# Designing a nanobody against 6-carboxy-5,6,7,8-tetrahydropterin synthase

The nanobody covers a surface of bacterial 6-carboxy-5,6,7,8-tetrahydropterin synthase where a helix runs into a loop, offering backbone groups for hydrogen bonds. Beside it lies a helical face bearing tryptophan and histidine rings.

Target sequence: MFRITKQFHFSASHQLLRLADDHPCKRLHGHNYIVEIELAADALDENGFVRDYHDLAAFQRYVDETLDHRHLNDVFGHDAVTAEWLAKHFFDWCRERLPETSCVRVSETPKTWAEYRP

Starting nanobody: EVQLVESGGGQVETGGSLRLSCQASGSTSGIISMAWFRQRPGKEREFVATILTVGGRTTYGSSVKGRFTISRDNAKSTVYLQMNSLKPEDTAVYYCYAYANGRASWGQGTQVTVSS

Modelled complex:
Amino acid sequence: MFRITKQFHFSASHQLLRLADDHPCKRLHGHNYIVEIELAADALDENGFVRDYHDLAAFQRYVDETLDHRHLNDVFGHDAVTAEWLAKHFFDWCRERLPETSCVRVSETPKTWAEYRP
Amino acid sequence: EVQLVESGGGQVETGGSLRLSCQASGSTSGIISMAWFRQRPGKEREFVATILTVGGRTTYGSSVKGRFTISRDNAKSTVYLQMNSLKPEDTAVYYCYAYANGRASWGQGTQVTVSS
């Protein structure tokens, strides 16, 4: 099994409105998100790749044009946009376009990561 | 610019069902999400359900999960809300929502009234 990863960054705000009123994350707040996309294959192609990293350019554009400097509750139309929720969403987005997509990890802080692996 | 038109509201007895429809028009190719919100009497507008263009992933408010189903017609930029097992507490104006091209759009709302 061969694996490659690429990281992407964006800044966005959200509110986790389902939490108790005194929970800090219920208030409007922002993060510098890091998204790590993992692609995997059992065999390399004729050029020795799992996948050309340039094929993630569409994901870069998606992040830059739709998420960066946005309020995620508005973008996704709900109030539970957690790191875990985003990991699954980004996995679905990438998997639809790149079948080698095997895992997505999302970080809201330098020390914490959420992962989606089917 | 996206314009949204709701239909399907009305009066129904407790335990009954209704299906709301929302037709999107205008710049619909840029839609990221479509959703339903509601405003109950004396309450602030609250989230009900959302569906994403990518993957068709749905998310529900806790008070409606298991009773309501959001769905989308891929070809027509139309979103539906199937509301089953309705309760008097579901009485509200239901608003269609879309996020597209960096902005949110709202419909005018449709009244749902659930009688005892």
């Amino acid at each position: 099994m061969f694996r490659i990863t690429k990281q992407f960054h964006f800044s966005a705000s959200h509110q986790l409105l389902r939490l108790a009123d005194d929970h800090p994350c219920k208030r409007l707040h922002g993060h510098n998100y890091i998204v790590e996309i993992e692609l995997a294959a059992d065999a390399l192609d004729e050029n020795g790749f799992v996948r050309d990293y340039h094929d993630l350019a569409a994901f870069q554009r998606y992040v830059d044009e739709t998420l960066d400097h946005r309020h995620l509750n508005d973008v996704f139309g709900h109030d539970a946009v957690t790191a875990e929720w985003l990991a699954k969403h980004f996995f679905d987005w990438c998997r639809e376009r790149l079948p080698e997509t095997s895992c997505v990890r999302v970080s809201e802080t330098p020390k914490t990561w959420a992962e989606y692996r089917p | 610019e996206v314009q949204l038109v709701e239909s399907g509201g009305g009066q129904v007895e407790t335990g009954g069902s209704l299906r709301l429809s929302c037709q999107a028009s205008g710049s619909t190719s840029g839609i990221i999400s479509m959703a339903w919100f509601r405003q109950r009497p004396g309450k602030e507008r609250e989230f009900v359900a959302t569906i994403l263009t990518v993957g068709g992933r749905t998310t529900y408010g806790s008070s409606v999960k298991g009773r309501f189903t959001i769905s989308r017609d891929n070809a027509k930029s139309t979103v539906y809300l199937q509301m089953n097992s309705l309760k008097p507490e579901d009485t509200a104006v239901y608003y269609c929502y879309a996020y597209a091209n960096g902005r949110a759009s709202w419909g005018q709302g449709t009244q749902v009234t659930v009688s005892s």

At the start, binder S33, T50 and Y97 hydrogen-bond to the backbone of target V75, F76 and D74, respectively. The binder's second recognition loop, CDR2, covers target W85, H89 and W93. Numbering is sequential along each chain, without an antibody scheme.

All structures and binding effects here come from computation, not experiment. Each round makes changes to the baseline, the best binder so far.

1. What do V54→P and R57→F, both in CDR2, do together? Result: Predicted affinity is higher, and both enter the baseline. P54 keeps valine's contact with target W93 and adds H89. F57 gives up a hydrogen bond to the target's W85 backbone but still lies against W85 and K88, and also reaches H89. Rings may suit this aromatic face, though neither change is tested alone.

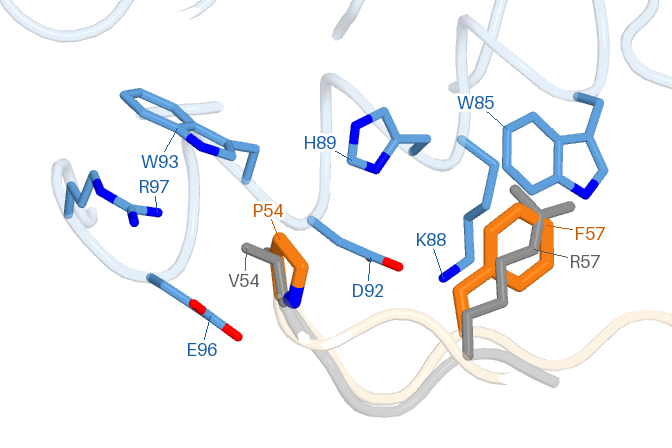
V54→P and R57→F near target W85, H89 and W93, with old side chains gray, new ones orange and target residues blue. Here and below, any dashes link polar atoms that lie close in one sampled model; the text goes by what most predictions agree on, which may be fewer bonds.

2. How does the binder fare with T50→H in CDR2 and Y99→I in CDR3? Result: A large predicted loss. In the baseline, T50 bonds to the target's F76 backbone and touches H78, while Y99 covers target D74 and V75. The variant has no reliable placement; histidine may be too bulky to replace threonine, or isoleucine too small to replace tyrosine.

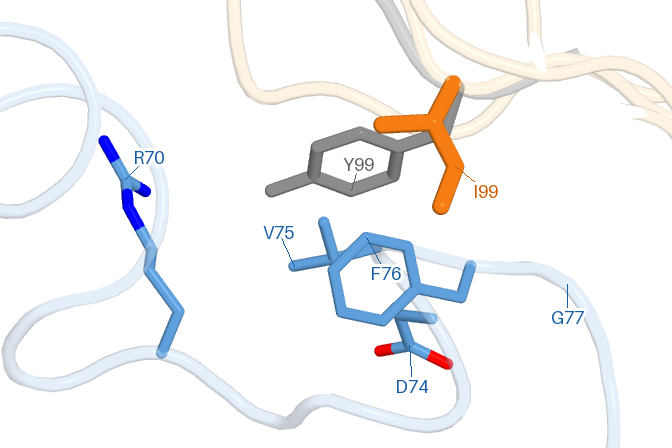
Y99→I overlaid on the baseline pose, near target D74 and V75.

3. What follows from A35→V in CDR1? Result: Predicted affinity is lower. Alanine only grazes target G77. Valine sits against it, but binder F37 and Y97 lose their own contacts there, suggesting that the extra bulk displaces its neighbours.

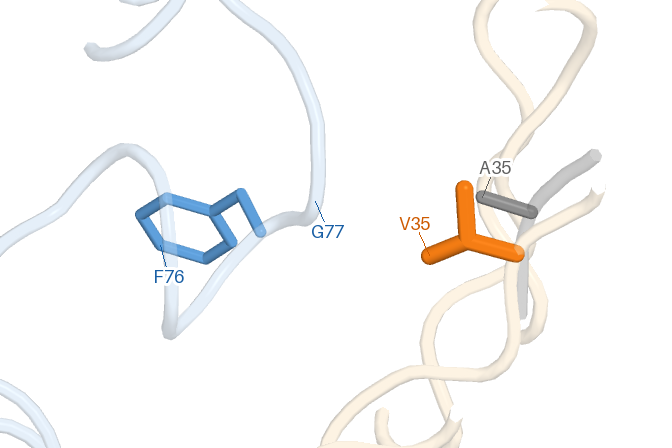
A35→V beside target F76 and G77.

4. What about P54→K in CDR2 with Y99→D in CDR3? Result: The pair is predicted to be strongly deleterious. Charged groups replace proline at target H89 and W93 and tyrosine at target D74 and V75. No dependable complex emerges, so repulsion between the new aspartate and target D74 is only a possibility.

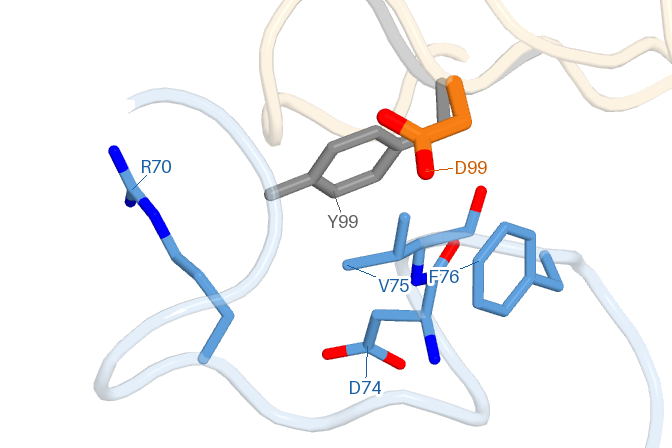
Y99→D overlaid on the baseline pose, near target R70, D74 and V75.

5. How do S33→P in CDR1 and Y99→F in CDR3 compare with the baseline? Result: Predicted affinity is far lower, and the binding position is uncertain. Both changes remove a hydroxyl. Serine's may supply the bond to the target's V75 backbone, and proline could also distort CDR1.

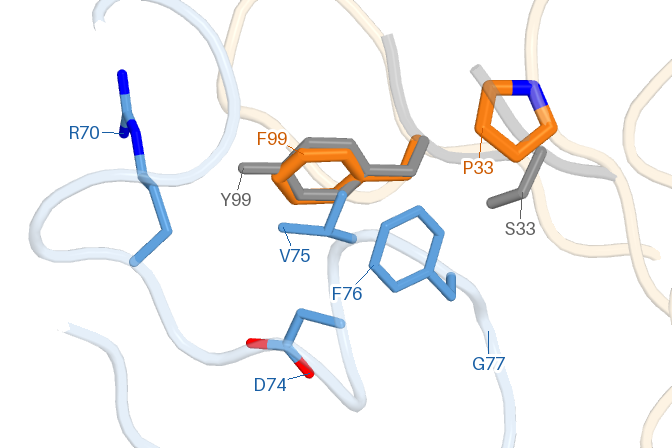
S33→P and Y99→F overlaid on the baseline pose, near target D74, V75 and F76.

6. What happens with S33→I in CDR1 and L52→H in CDR2? Result: A steep predicted loss, with no trustworthy arrangement of the complex. Isoleucine's side chain cannot bond to target V75, and histidine brings polarity where leucine meets target F76, W85 and H89. Either could be responsible.

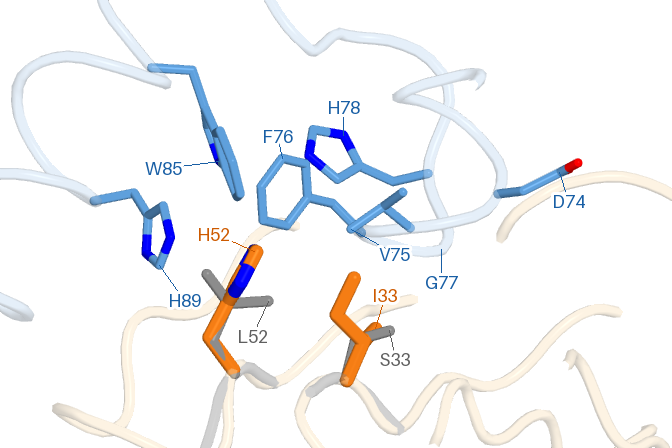
S33→I and L52→H overlaid on the baseline pose, near target V75, F76 and W85.

7. What is the effect of A35→Y in CDR1 with P54→S in CDR2? Result: Predicted affinity is much lower, and the docking is unresolved. Tyrosine may crowd target G77, as valine seems to in round 3. Serine also offers target H89 and W93 less nonpolar surface than proline.

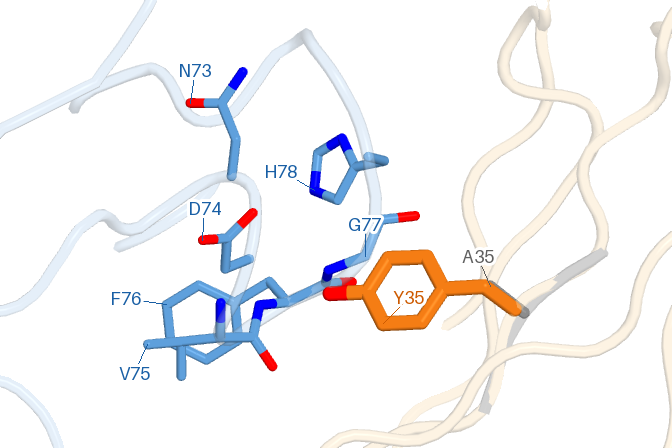
A35→Y overlaid on the baseline pose, near target F76, G77 and H78.

8. Where do G55→F in CDR2 and Y97→K in CDR3 lead? Result: To a large predicted loss. In the baseline, G55's backbone bonds to target E96, while Y97 bonds to target D74 and rests on G77. The variant cannot be placed reliably, perhaps because it lacks glycine's flexibility or tyrosine's ring and hydroxyl.

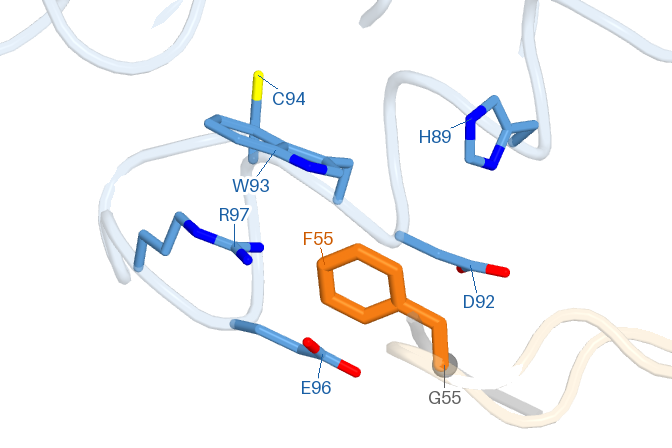
G55→F overlaid on the baseline pose, near target W93 and E96.

9. What do S33→T in CDR1 and T50→I in CDR2 bring? Result: They are predicted to be highly deleterious, leaving the binding geometry in doubt. The original residues bond to the backbone of target V75 and F76. Position 33 keeps a hydroxyl but gains a methyl, and position 50 loses its hydroxyl; either might upset this close fit.

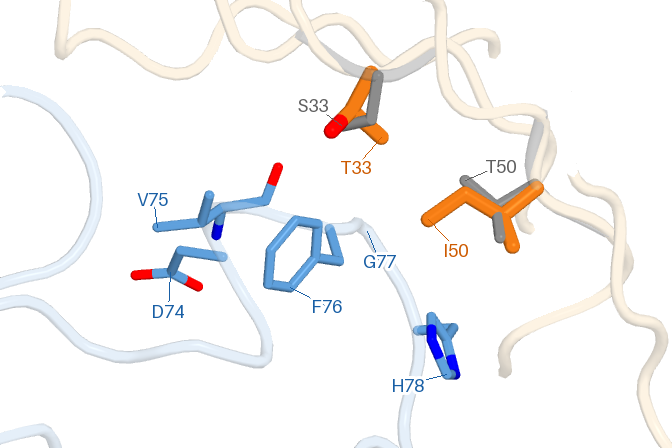
S33→T and T50→I overlaid on the baseline pose, near target V75, F76 and H78.

10. How does CDR2 respond to L52→Y and F57→I? Result: Predicted affinity drops sharply, and no convincing pose is found. Tyrosine may overfill leucine's place by target F76 and W85, while isoleucine removes the ring lying across target W85, K88 and H89.

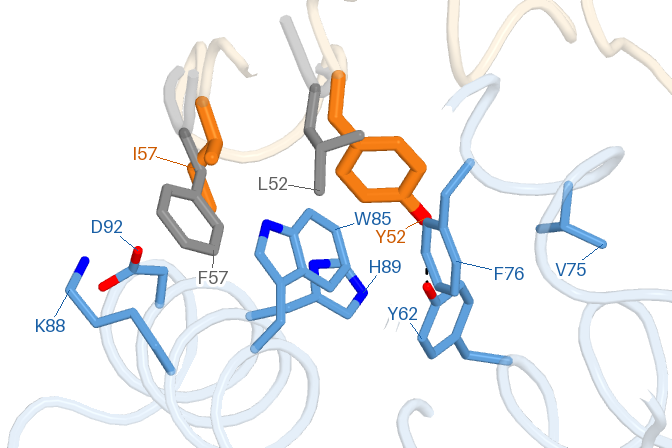
L52→Y and F57→I near target F76, W85 and H89.

11. What does I32→P in CDR1 do alone? Result: This one change brings a large predicted loss. Isoleucine rests against target T66 and F76, whereas the variant has no clear placement. Proline's shorter reach or constrained backbone may be the cause.

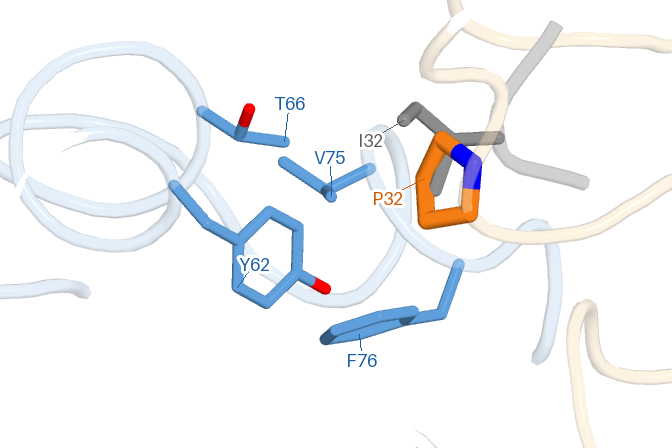
I32→P near target T66 and F76.

12. What comes of G55→Y in CDR2 with Y99→I in CDR3? Result: Predicted affinity is far lower, and the new contacts are uncertain. The changes may disturb G55's bond to target E96 or Y99's packing against target D74 and V75. Y99→I also appears in round 2, but both times has a partner that could explain the loss.

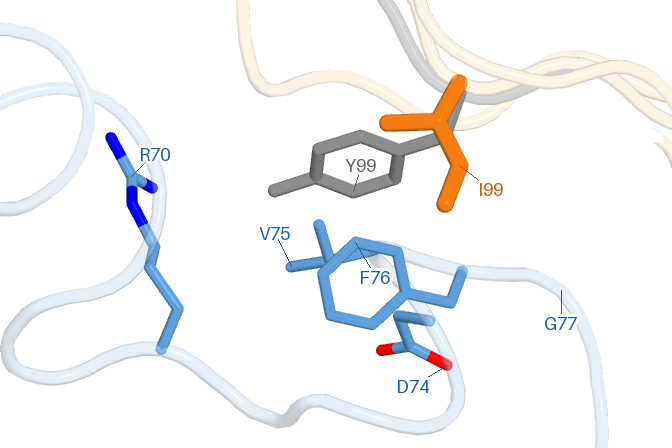
Y99→I overlaid on the baseline pose, beside target D74 and V75.

13. How do S33→N in CDR1 and Y97→T in CDR3 fare? Result: A heavy predicted loss, without a settled pose. Both new side chains can form hydrogen bonds, but their different lengths may not suit the backbone of target V75 and D74.

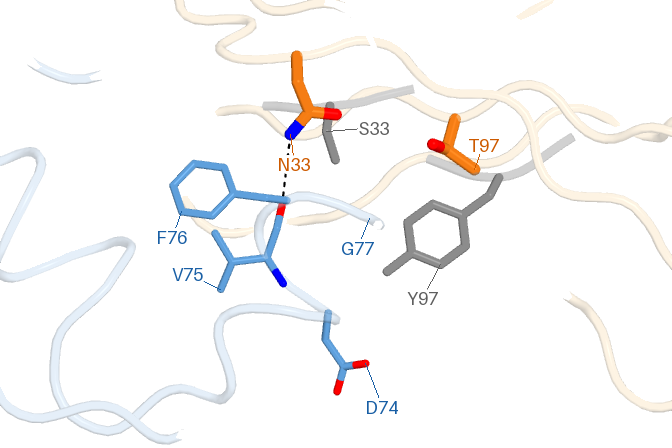
S33→N and Y97→T near target D74, V75 and G77.

14. What happens with G102→N in CDR3? Result: The change is predicted to be beneficial and joins the baseline. Glycine scarcely reaches target R70. Asparagine lies against it and bonds to the target's E65 backbone, plausibly adding an anchor.

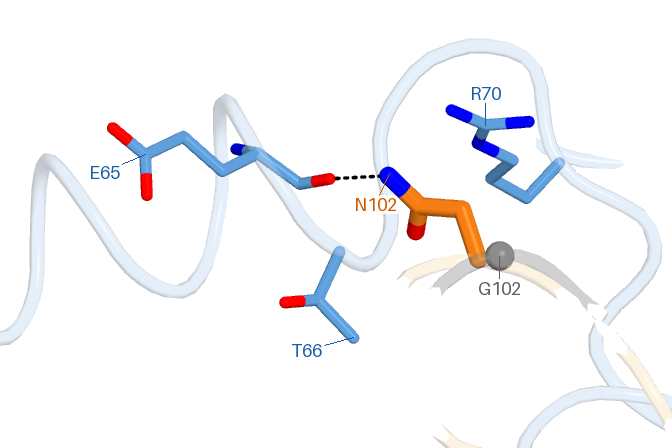
G102→N near target E65, T66 and R70.

15. What about L52→F with P54→H, both in CDR2? Result: Predicted affinity is much lower. Larger rings replace the compact residues that meet target F76, W85, H89 and W93. Crowding is plausible, but the modelled complex is too uncertain to show it.

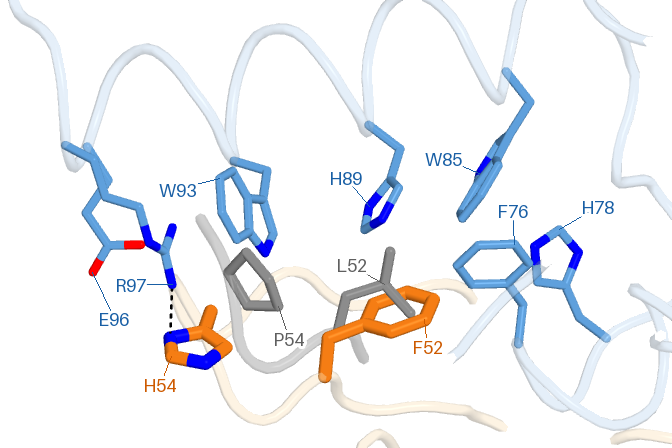
L52→F and P54→H near target F76, H89 and W93.

16. What do L52→N and P54→E do at the same positions? Result: They give a large predicted loss and no reliable binding mode. An amide and a carboxylate probably substitute poorly for hydrocarbon against target F76, W85 and W93.

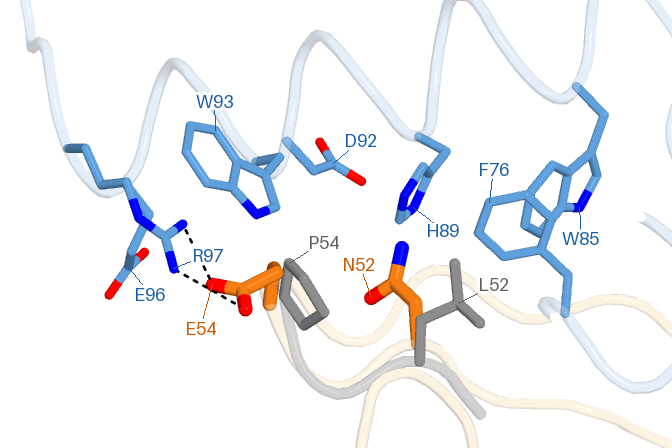
L52→N and P54→E near target W85, H89 and W93.

17. What follows from L52→I in CDR2 with R103→E in CDR3? Result: A predicted gain, and both are carried forward. I52 retains target F76 and W85 but loses H89, and binder G55 loses its bond to target E96. Position 103 makes no consistent target contact before or after. The contacts do not explain the gain, and neither change can take sole credit.

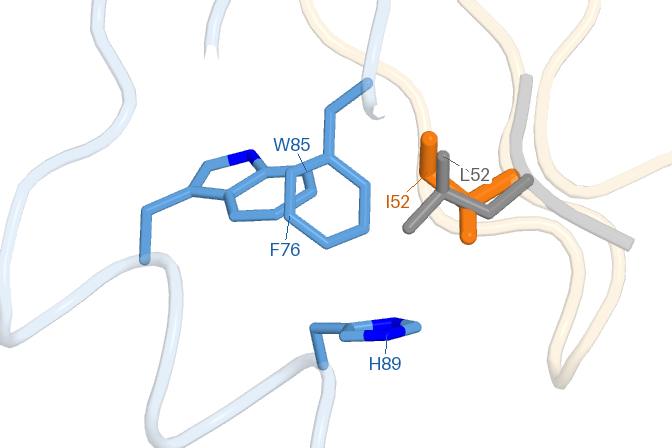
L52→I near target F76, W85 and H89.

18. How does the binder fare with F57→A in CDR2 and N101→D in CDR3? Result: Predicted affinity is far lower. Alanine gives up target W85, K88 and H89, while position 101 has no lasting contact either way. Binder I32 and F37 lose target F76 and G77, respectively, and binder N102 trades its bond to target E65 for one to R70. The missing ring is the likelier cause, though it is not tested alone.

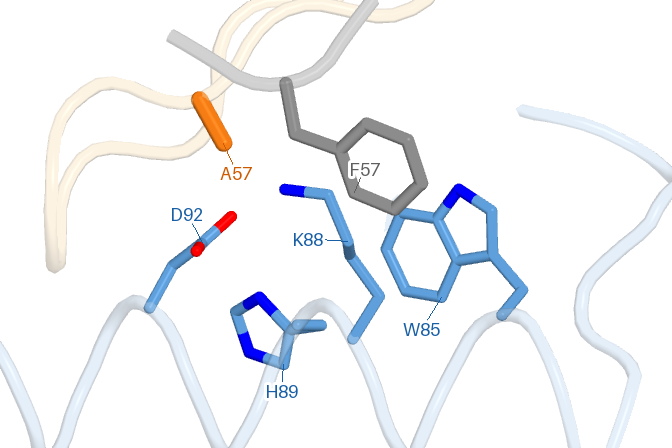
F57→A near target W85, K88 and H89.

19. What is the effect of I52→F in CDR2? Result: It is predicted to be strongly deleterious. Phenylalanine keeps target F76 and reaches Y62 and H89, but leaves W85. Binder I32 loses target F76, and binder N102 loses its bond to target E65, suggesting that the larger ring shifts the wider interface.

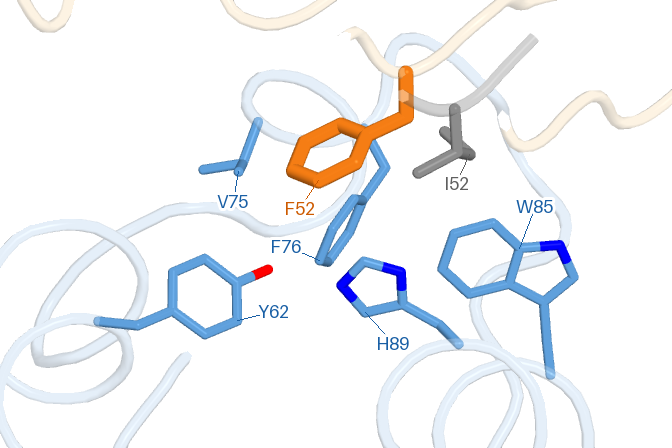
I52→F near target Y62, F76, W85 and H89.

The best design is the baseline from round 17, carrying L52→I, V54→P, R57→F, G102→N and R103→E. Its predicted affinity is far higher than the starting nanobody's, and its interface is modelled with confidence.

Final nanobody: EVQLVESGGGQVETGGSLRLSCQASGSTSGIISMAWFRQRPGKEREFVATIITPGGFTTYGSSVKGRFTISRDNAKSTVYLQMNSLKPEDTAVYYCYAYANNEASWGQGTQVTVSS

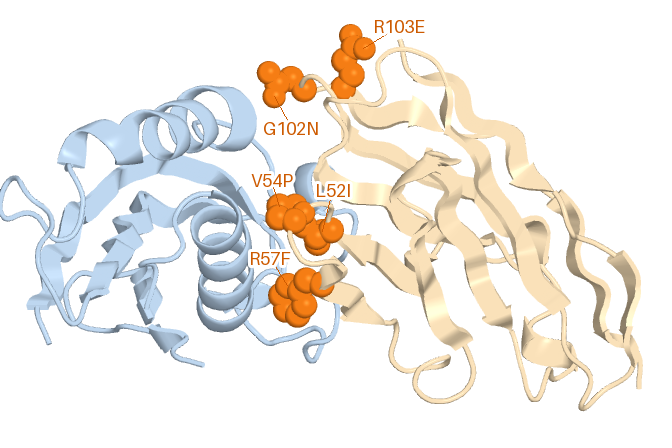
The final complex, with the target pale blue, the binder pale orange and side chains that differ from the start as orange spheres.

Along the target's D74 to H78 stretch, the predictions favor keeping small hydroxyl-bearing residues at binder positions 33 and 50, tyrosines at 97 and 99, isoleucine at 32 and alanine at 35. Only the last two are tested singly. Binder F37, F47, T59 and Y60 add contacts but are never varied.

Against the target's aromatic face, the predictions favor a branched aliphatic side chain at binder position 52, with proline at 54 and phenylalanine at 57 as a pair. Asparagine at 102 extends the interface to target E65 and R70. They argue against extra bulk at 35, proline at 32 and an aromatic ring at 52, and less directly against polar residues at 52 or 54 and large ones at 55. Rounds 3 and 19 suggest a general caution: avoid new contacts that come at the cost of those already in place.